# Nanobody mutations at a charged surface of KdsC

The surface covered by this nanobody on the bacterial 3-deoxy-D-manno-octulosonate 8-phosphate phosphatase KdsC consisted mostly of helices and loops, with acidic and basic side chains lying beside small nonpolar patches.

Target sequence: MASFHETVEIAKRLKMFLCDVDGVLTDGGIILDGIEGEYKRFDVQDGLGIAMIRQAGLIAGIITGRKSGVVKRRAEELKFDEICQGFFWKEEALEQLLDKHQLRESQIAYIGDDLLDIPVLRRVGLPIAVQNARPEVKASSLYTSSASGGHGAVREIVEWILQLRNQKQEILDHFTKSRE

Starting nanobody: DVQLVESGGGLVQAGGSLRLSCAASGFTFSKYHMYWGRQAPGKGREWVSGIYSRGDDTAYASSVKGRFTISRDNAKNTLYLQMNNLKPEDTALYYCVKAERVILLGPAPDDAIAYWGQGTQVTVSS

Here is the predicted structure of the unmutated complex.
Amino acid sequence: MASFHETVEIAKRLKMFLCDVDGVLTDGGIILDGIEGEYKRFDVQDGLGIAMIRQAGLIAGIITGRKSGVVKRRAEELKFDEICQGFFWKEEALEQLLDKHQLRESQIAYIGDDLLDIPVLRRVGLPIAVQNARPEVKASSLYTSSASGGHGAVREIVEWILQLRNQKQEILDHFTKSRE
Amino acid sequence: DVQLVESGGGLVQAGGSLRLSCAASGFTFSKYHMYWGRQAPGKGREWVSGIYSRGDDTAYASSVKGRFTISRDNAKNTLYLQMNNLKPEDTALYYCVKAERVILLGPAPDDAIAYWGQGTQVTVSS
């Protein structure tokens, strides 16, 4: 198990924050109306979490095996720098992102919940599971959130990373200061 | 079947150098982090060094940092450990390790998901 000092050093090296969508940004529910309607529920507080990690200088991205207009709309609204949909084999997206941004595996944080996340989790510098993740995913992760996906897990994880980087107060001050 | 075959060990004088190799087969080598571990007589297994699957980052135990260099050649499915300025305390059986779950460059898990080679003996005399 990594020591606190090792975890701080890992967090300080991070340049990219990646997450799964279903079961991470959402609770994993997919509501279908039987024709073309597809609905997902996102947590608003996770949304500010993404703004916070981007303000800290990290590239924010998603990797999902599904193609979803709802996900595209939410990811664009939150200004994710990378929107990787349709990657059933999520390692392919990871390879493309590492090459595109000239990053090292050690500079990546990834949040997953299910077995298809494990190939990514085992390669990144900071592998993270949400509370609702499968046991195998938790076993492949350095940190497991107390909050569940779609219920503030991403926000919790962002704040945890910012605390390790000694950036939390700076980021809070940025978003809470008066504008006039 | 996962196979890890270490070589390059031997007897060397203190202050000398050795280069260990590990030939890997039975898995897609370039998709896994790899590790070196060692076991001195009468002692437990000790993590020595690790390297990310792309070879882009490494880590070392404090006892070997600055003296040992881990590297890999993904085209040849081979892991290396260059050991310089060897000390009698480095005397151990050195193992190549593939672990499926531990993502941090640090102690490899000792659970059923880690594969260890047979080891190659390094003996450092004074």

Residues are numbered sequentially along each chain, not by an antibody scheme. All structures and outcomes were predicted by computation, and none was checked by experiment. Each variant was made from the working design, the best design up to that point.

## CDR1 and CDR2 around target Glu91, Glu105 and Arg122

The first variant changed lysine 31 to serine in CDR1, where the lysine had lain against target Glu91 in a salt bridge. The mutation made for a better predicted binder and was kept. Ser31 hydrogen-bonded to Glu91, while contacts elsewhere with target Ala2, Ser106 and Gly125 lessened. A small polar residue apparently suited the site, although the contacts did not explain the gain.

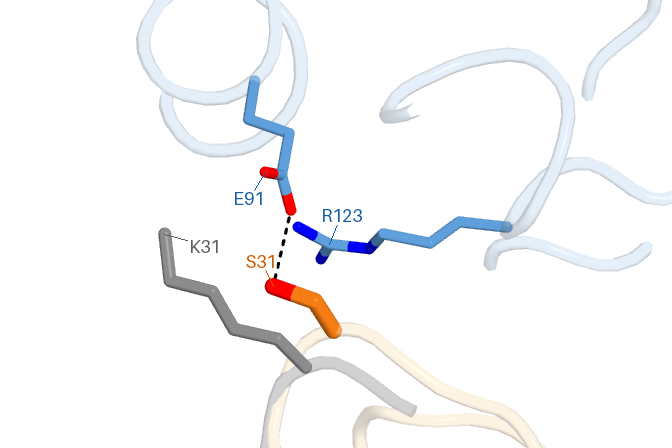
Lysine 31 to serine, with the old side chain in gray, the new one in orange, and target Glu91 and Arg123 in blue. Only one of the repeated predictions is pictured each time, with dashes for its possible hydrogen bonds; the text counts only contacts that most of the models share.

Serine 53 to asparagine altered a CDR2 residue that hydrogen-bonded to target Glu105 and Arg123. Predicted binding was severely impaired. The variant could not be placed reliably on the target, perhaps because the longer amide did not fit where the hydroxyl had.

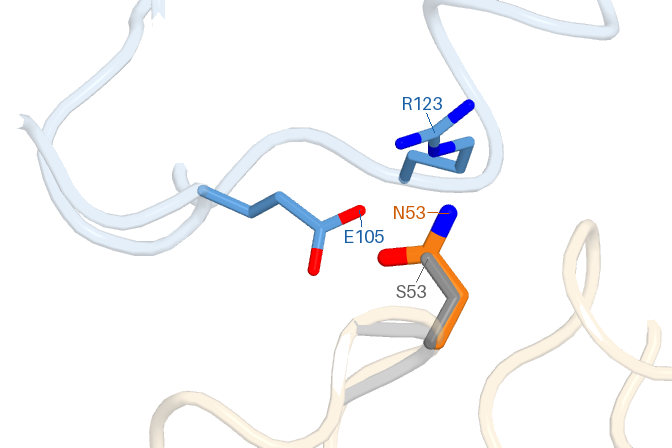
Serine 53 to asparagine, laid onto the earlier pose beside target Glu105 and Arg123.

Tyrosine 52 to histidine replaced a CDR2 ring that rested on target Glu105 and Ser106. With this mutation, the binder was expected to bind far less tightly. No dependable binding mode emerged, and the smaller, more polar ring may have covered this target loop poorly.

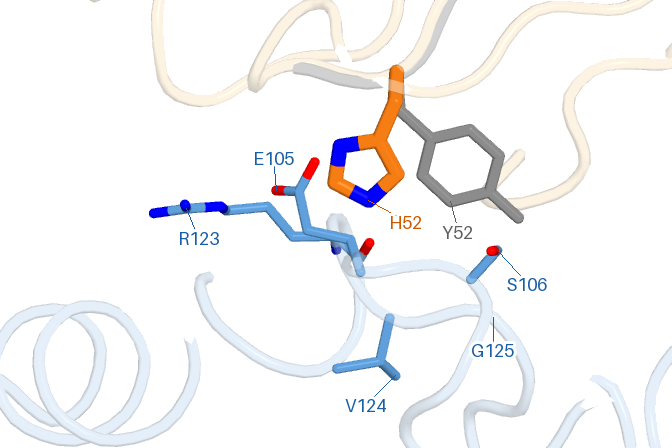
Tyrosine 52 to histidine, laid onto the earlier pose near target Glu105, Ser106 and Gly125.

Tyrosine 32 to lysine was paired with aspartate 57 to proline. The tyrosine had leaned on and hydrogen-bonded to target Arg122, while the aspartate had a salt bridge with target Arg104 and a hydrogen bond to Ser106. A large predicted impairment followed, and the complex could not be modelled with confidence. Charge repulsion at Arg122 or a proline-distorted CDR2 could each have been responsible.

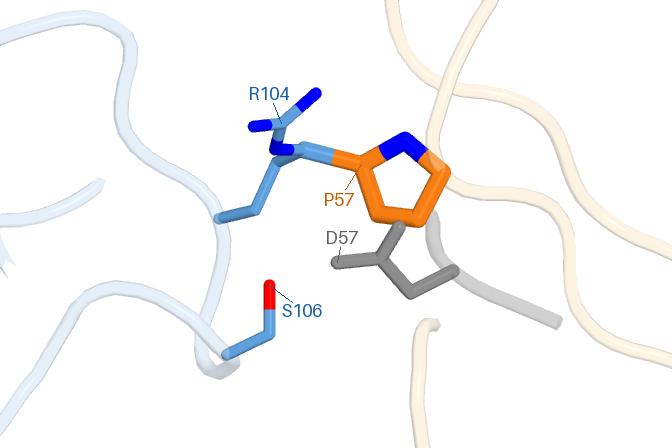
Aspartate 57 to proline, with target Arg104 and Ser106.

Histidine 33 to arginine changed a CDR1 residue that sat against target Arg123 and hydrogen-bonded to the backbone of Arg122 and Arg123. The modelled grip was tighter than before, and the mutation joined Ser31 in the working design. Arg33 bonded to the backbone of target Arg122 and Val124, while binder Tyr52 gained contact with target Gly125, and binder Leu104 with target Glu6. A long hydrogen-bond donor probably suited these backbone carbonyls despite the positive charges nearby.

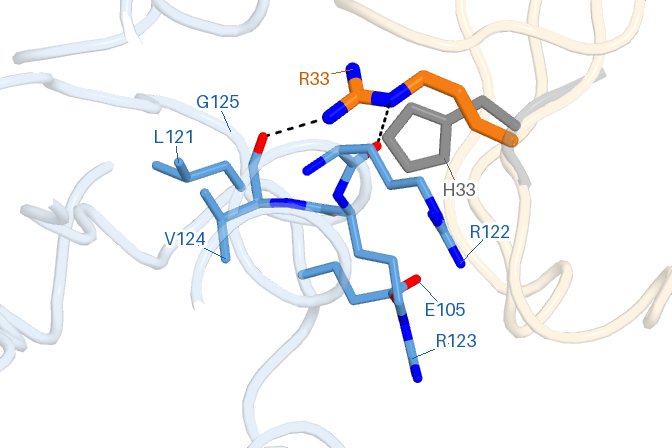
Histidine 33 to arginine, with target Glu105 and the stretch from Leu121 to Gly125.

Tyrosine 52 to tryptophan came with arginine 54 to tyrosine. The original tyrosine had covered target Glu105, Ser106, Arg123 and Gly125, and the arginine had formed salt bridges with target Glu95 and Asp99 while touching Leu98 and Glu105. With both mutations included, the binder was predicted to fall far short of the working design. Its placement was uncertain, and the added bulk could not be separated from the lost charge as a cause.

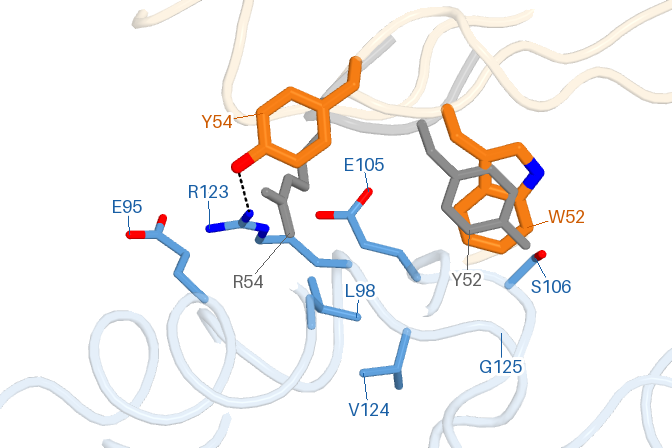
Tyrosine 52 to tryptophan and arginine 54 to tyrosine, near target Glu95, Leu98, Glu105 and Ser106.

Tyrosine 52 to isoleucine and aspartate 56 to isoleucine replaced the same ring and an acid that lay against target Arg104, close to the like-charged Glu105. The pair made for a much worse predicted binder, with no trustworthy pose. A branched aliphatic side chain may have been a poor substitute for the flat ring, although Ile56 could also have contributed.

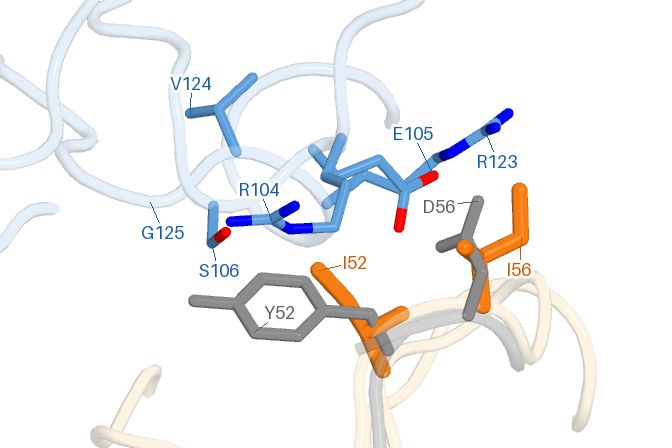
Tyrosine 52 and aspartate 56, each to isoleucine, near target Arg104, Glu105 and Ser106.

Tyrosine 32 to arginine removed the ring and hydroxyl that met target Arg122. In predicted binding, the variant was impaired. Arg32 still lay against Arg122, now bringing positive charges together. Binder Glu100 gained a salt bridge with Arg122, but binder Ser31 lost its bond to target Glu91. Repulsion probably made a basic residue less suitable here than tyrosine.

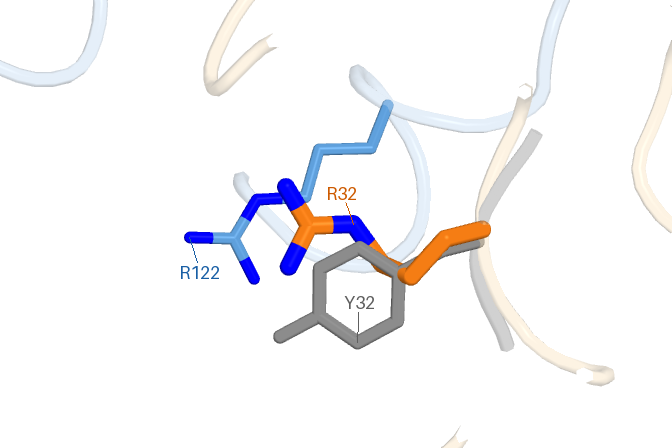
Tyrosine 32 to arginine, with target Arg122.

Serine 31 to isoleucine replaced a residue that hydrogen-bonded to target Glu91 and, through its backbone, to Arg122. The binder was expected to bind much less tightly. Ile31 only grazed target Glu91, Arg122 and Arg123, suggesting that a branched nonpolar group had little to offer among these charges.

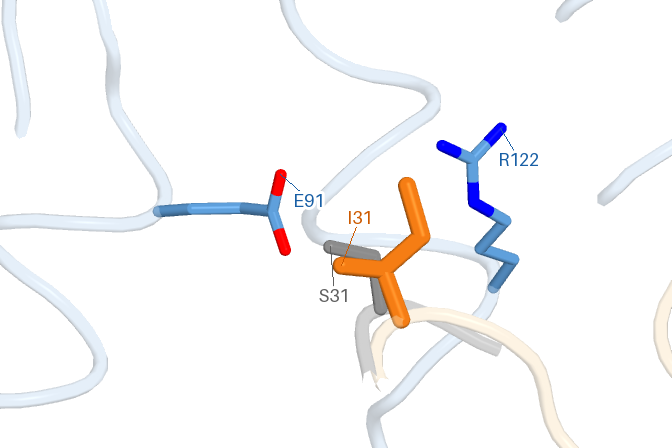
Serine 31 to isoleucine, with target Glu91 and Arg122.

## CDR2 at target Arg104 and CDR3 near the N-terminal helix

Aspartate 57 to glutamate was combined with arginine 101 to threonine in CDR3. The aspartate had engaged target Arg104 and Ser106, while the arginine had touched target Met1 and Ser140 and bonded to the Ala139 backbone. Essentially no net effect on binding was predicted, and neither mutation was kept. Glu57 still touched Arg104 and bonded to Ser106 but lacked the salt bridge, and Thr101 only brushed Ala139. The lost contacts were perhaps dispensable, or the two changes offset each other.

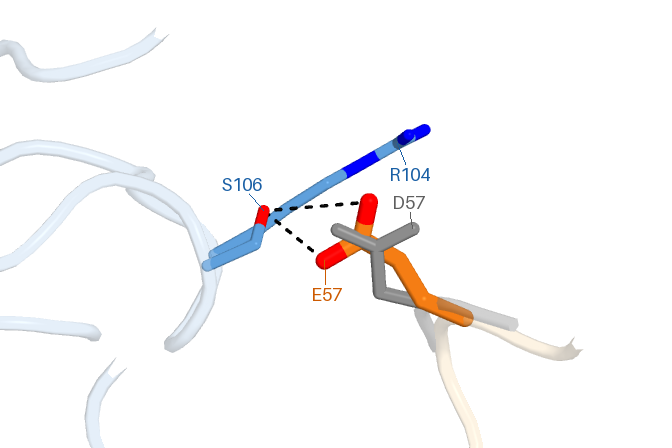
Aspartate 57 to glutamate, with target Arg104 and Ser106.

Leucine 105 to phenylalanine and proline 107 to glutamate were made together in CDR3. The leucine had scarcely reached target Glu6, and the proline had no consistent target partner. The predicted grip was far tighter than before, and both mutations entered the working design. The Phe105 backbone hydrogen-bonded to Glu6, and Glu107 skimmed target Ser3. Binder Arg33 and Arg101 also gained contact with target Arg123 and Ser141, respectively. Because the new side chains touched so little, the gain may have reflected a better-seated loop, and neither mutation could be credited alone.

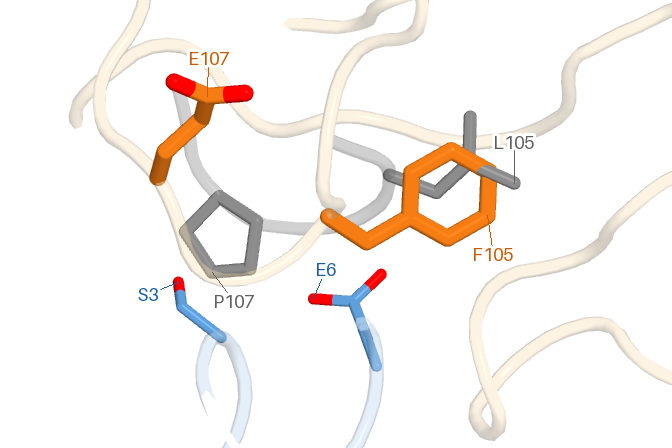
Leucine 105 to phenylalanine and proline 107 to glutamate, with target Ser3 and Glu6.

## The acidic helix from target Glu91 to Asp99

Serine 31 to lysine accompanied serine 53 to arginine. By then Ser31 lay only lightly against target Glu91, Arg122 and Arg123, and the Ser53 backbone bonded to target Glu105. Carrying both mutations, the binder was predicted to underperform the working design by a wide margin. Lys31 formed a salt bridge with Glu91, and Arg53 did so with target Glu95 and Glu105. However, Arg53 pressed against the like-charged Arg123, and binder Arg54 lost its contact with target Leu98 and its backbone bond to Glu105. Crowding in CDR2 probably outweighed the new charge pairs.

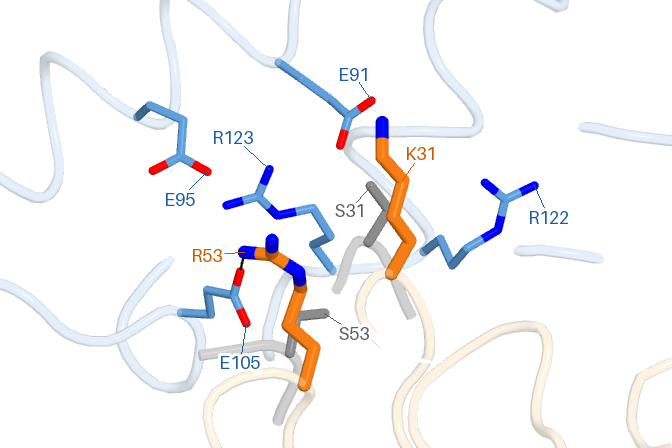
Serine 53 to arginine and serine 31 to lysine, near target Glu91, Glu95, Glu105 and Arg123.

Arginine 54 to tryptophan replaced the salt-bridge partner of target Glu95 and Asp99, which also contacted Leu98 and Glu105. This made for a worse binder in the model. Trp54 rested on Glu95 and Leu98, and binder Asp57 lost its salt bridge with target Arg104. Aromatic contact apparently could not replace charge pairing on this acidic helix.

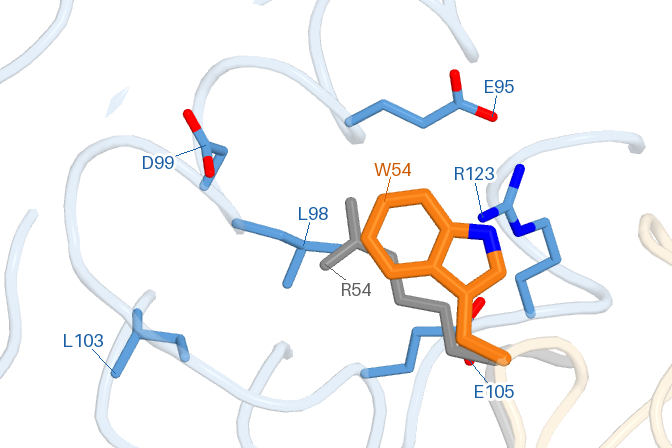
Arginine 54 to tryptophan, near target Glu95, Leu98 and Asp99.

## CDR3 and the CDR1 edge

Glutamate 100 to tyrosine altered a CDR3 residue in marginal contact with target Arg122 and Ser140. Predicted binding was about unchanged, and the mutation was not kept. Tyr100 remained equally peripheral, which may explain the tolerance, and new hydrogen bonds from binder Ser31 to Arg122 brought no evident benefit.

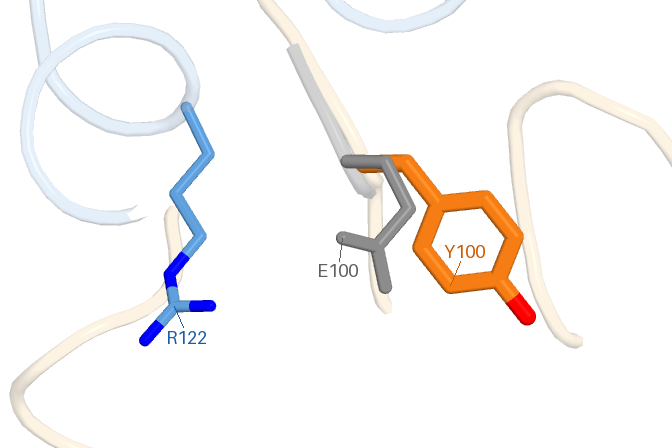
Glutamate 100 to tyrosine, with target Arg122.

Isoleucine 113 to valine shortened a CDR3 side chain that just reached target Ala139. The binder was expected to bind about as tightly, so the isoleucine stayed. Val113 had no persistent target contact, and the binder's Ser31 backbone gained a bond to target Arg122. Position 113 seemed to contribute little.

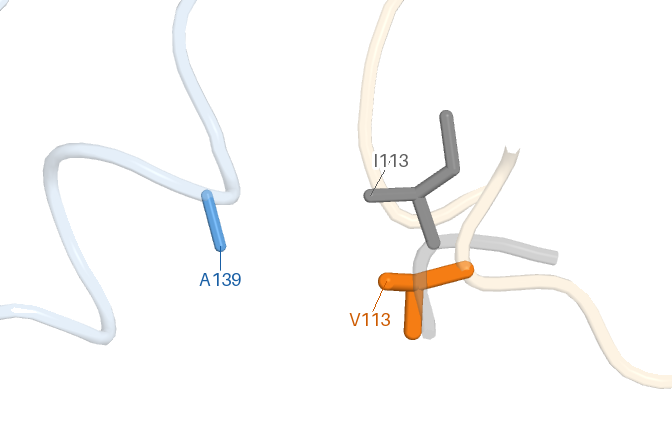
Isoleucine 113 to valine, with target Ala139.

Serine 31 to lysine was then made alone, where the serine lightly touched target Glu91, Arg122 and Arg123. Little net effect on computed binding followed, and the serine was retained. Lys31 regained the Glu91 salt bridge but approached the positive Arg123, possibly cancelling the benefit, while binder Glu100 paired with Arg122. Serine's early advantage thus appeared to depend on context, and Arg53 became the likely cause of the loss in the earlier pair.

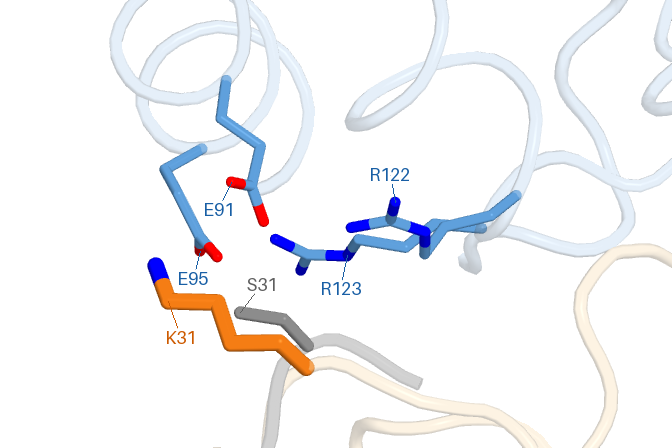
Serine 31 to lysine, with target Glu91, Glu95, Arg122 and Arg123.

Leucine 104 to glutamine changed a CDR3 residue nestled against target Ser3, Glu6 and Leu142. The modelled grip was looser than before. Gln104 touched target Ala2 and Glu6 but no longer Ser3 or Leu142, suggesting that the polar amide gave up useful hydrophobic contact.

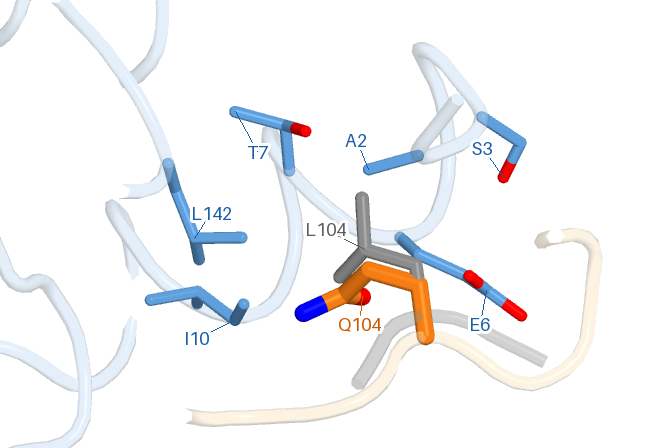
Leucine 104 to glutamine, near target Ala2, Ser3, Glu6 and Leu142.

## The interface as a whole

The best design combined lysine 31 to serine, histidine 33 to arginine, leucine 105 to phenylalanine and proline 107 to glutamate. It was predicted to bind far better than the starting nanobody, with a confidently modelled interface.

Final sequence: DVQLVESGGGLVQAGGSLRLSCAASGFTFSSYRMYWGRQAPGKGREWVSGIYSRGDDTAYASSVKGRFTISRDNAKNTLYLQMNNLKPEDTALYYCVKAERVILFGEAPDDAIAYWGQGTQVTVSS

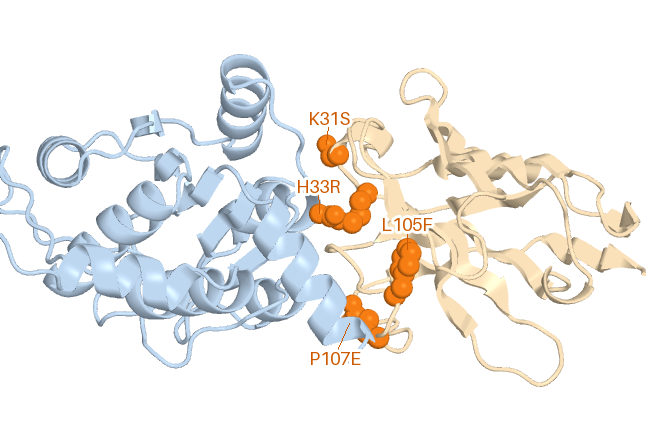
The final complex, with the target in pale blue, the binder in pale orange and the mutated side chains as orange spheres.

The predictions favored a binder with Tyr32 against target Arg122 and a long donor, Arg33, reaching the adjacent target backbone. In CDR2 they favored Tyr52 and a small Ser53 at target Glu105, with a positive Arg54 facing target Glu95 and Asp99. An acid at binder position 57 suited target Arg104 and Ser106. In CDR3 they favored a hydrophobic Leu104 against target Leu142, and Phe105 together with Glu107 beside the target's N-terminal helix.

Binder positions 100, 101 and 113 tolerated the substitutions tried. The predictions argued against replacing Tyr52, enlarging Ser53, or placing a branched nonpolar residue at 31, a positive charge at 32, an aromatic ring at 54 or a polar amide at 104.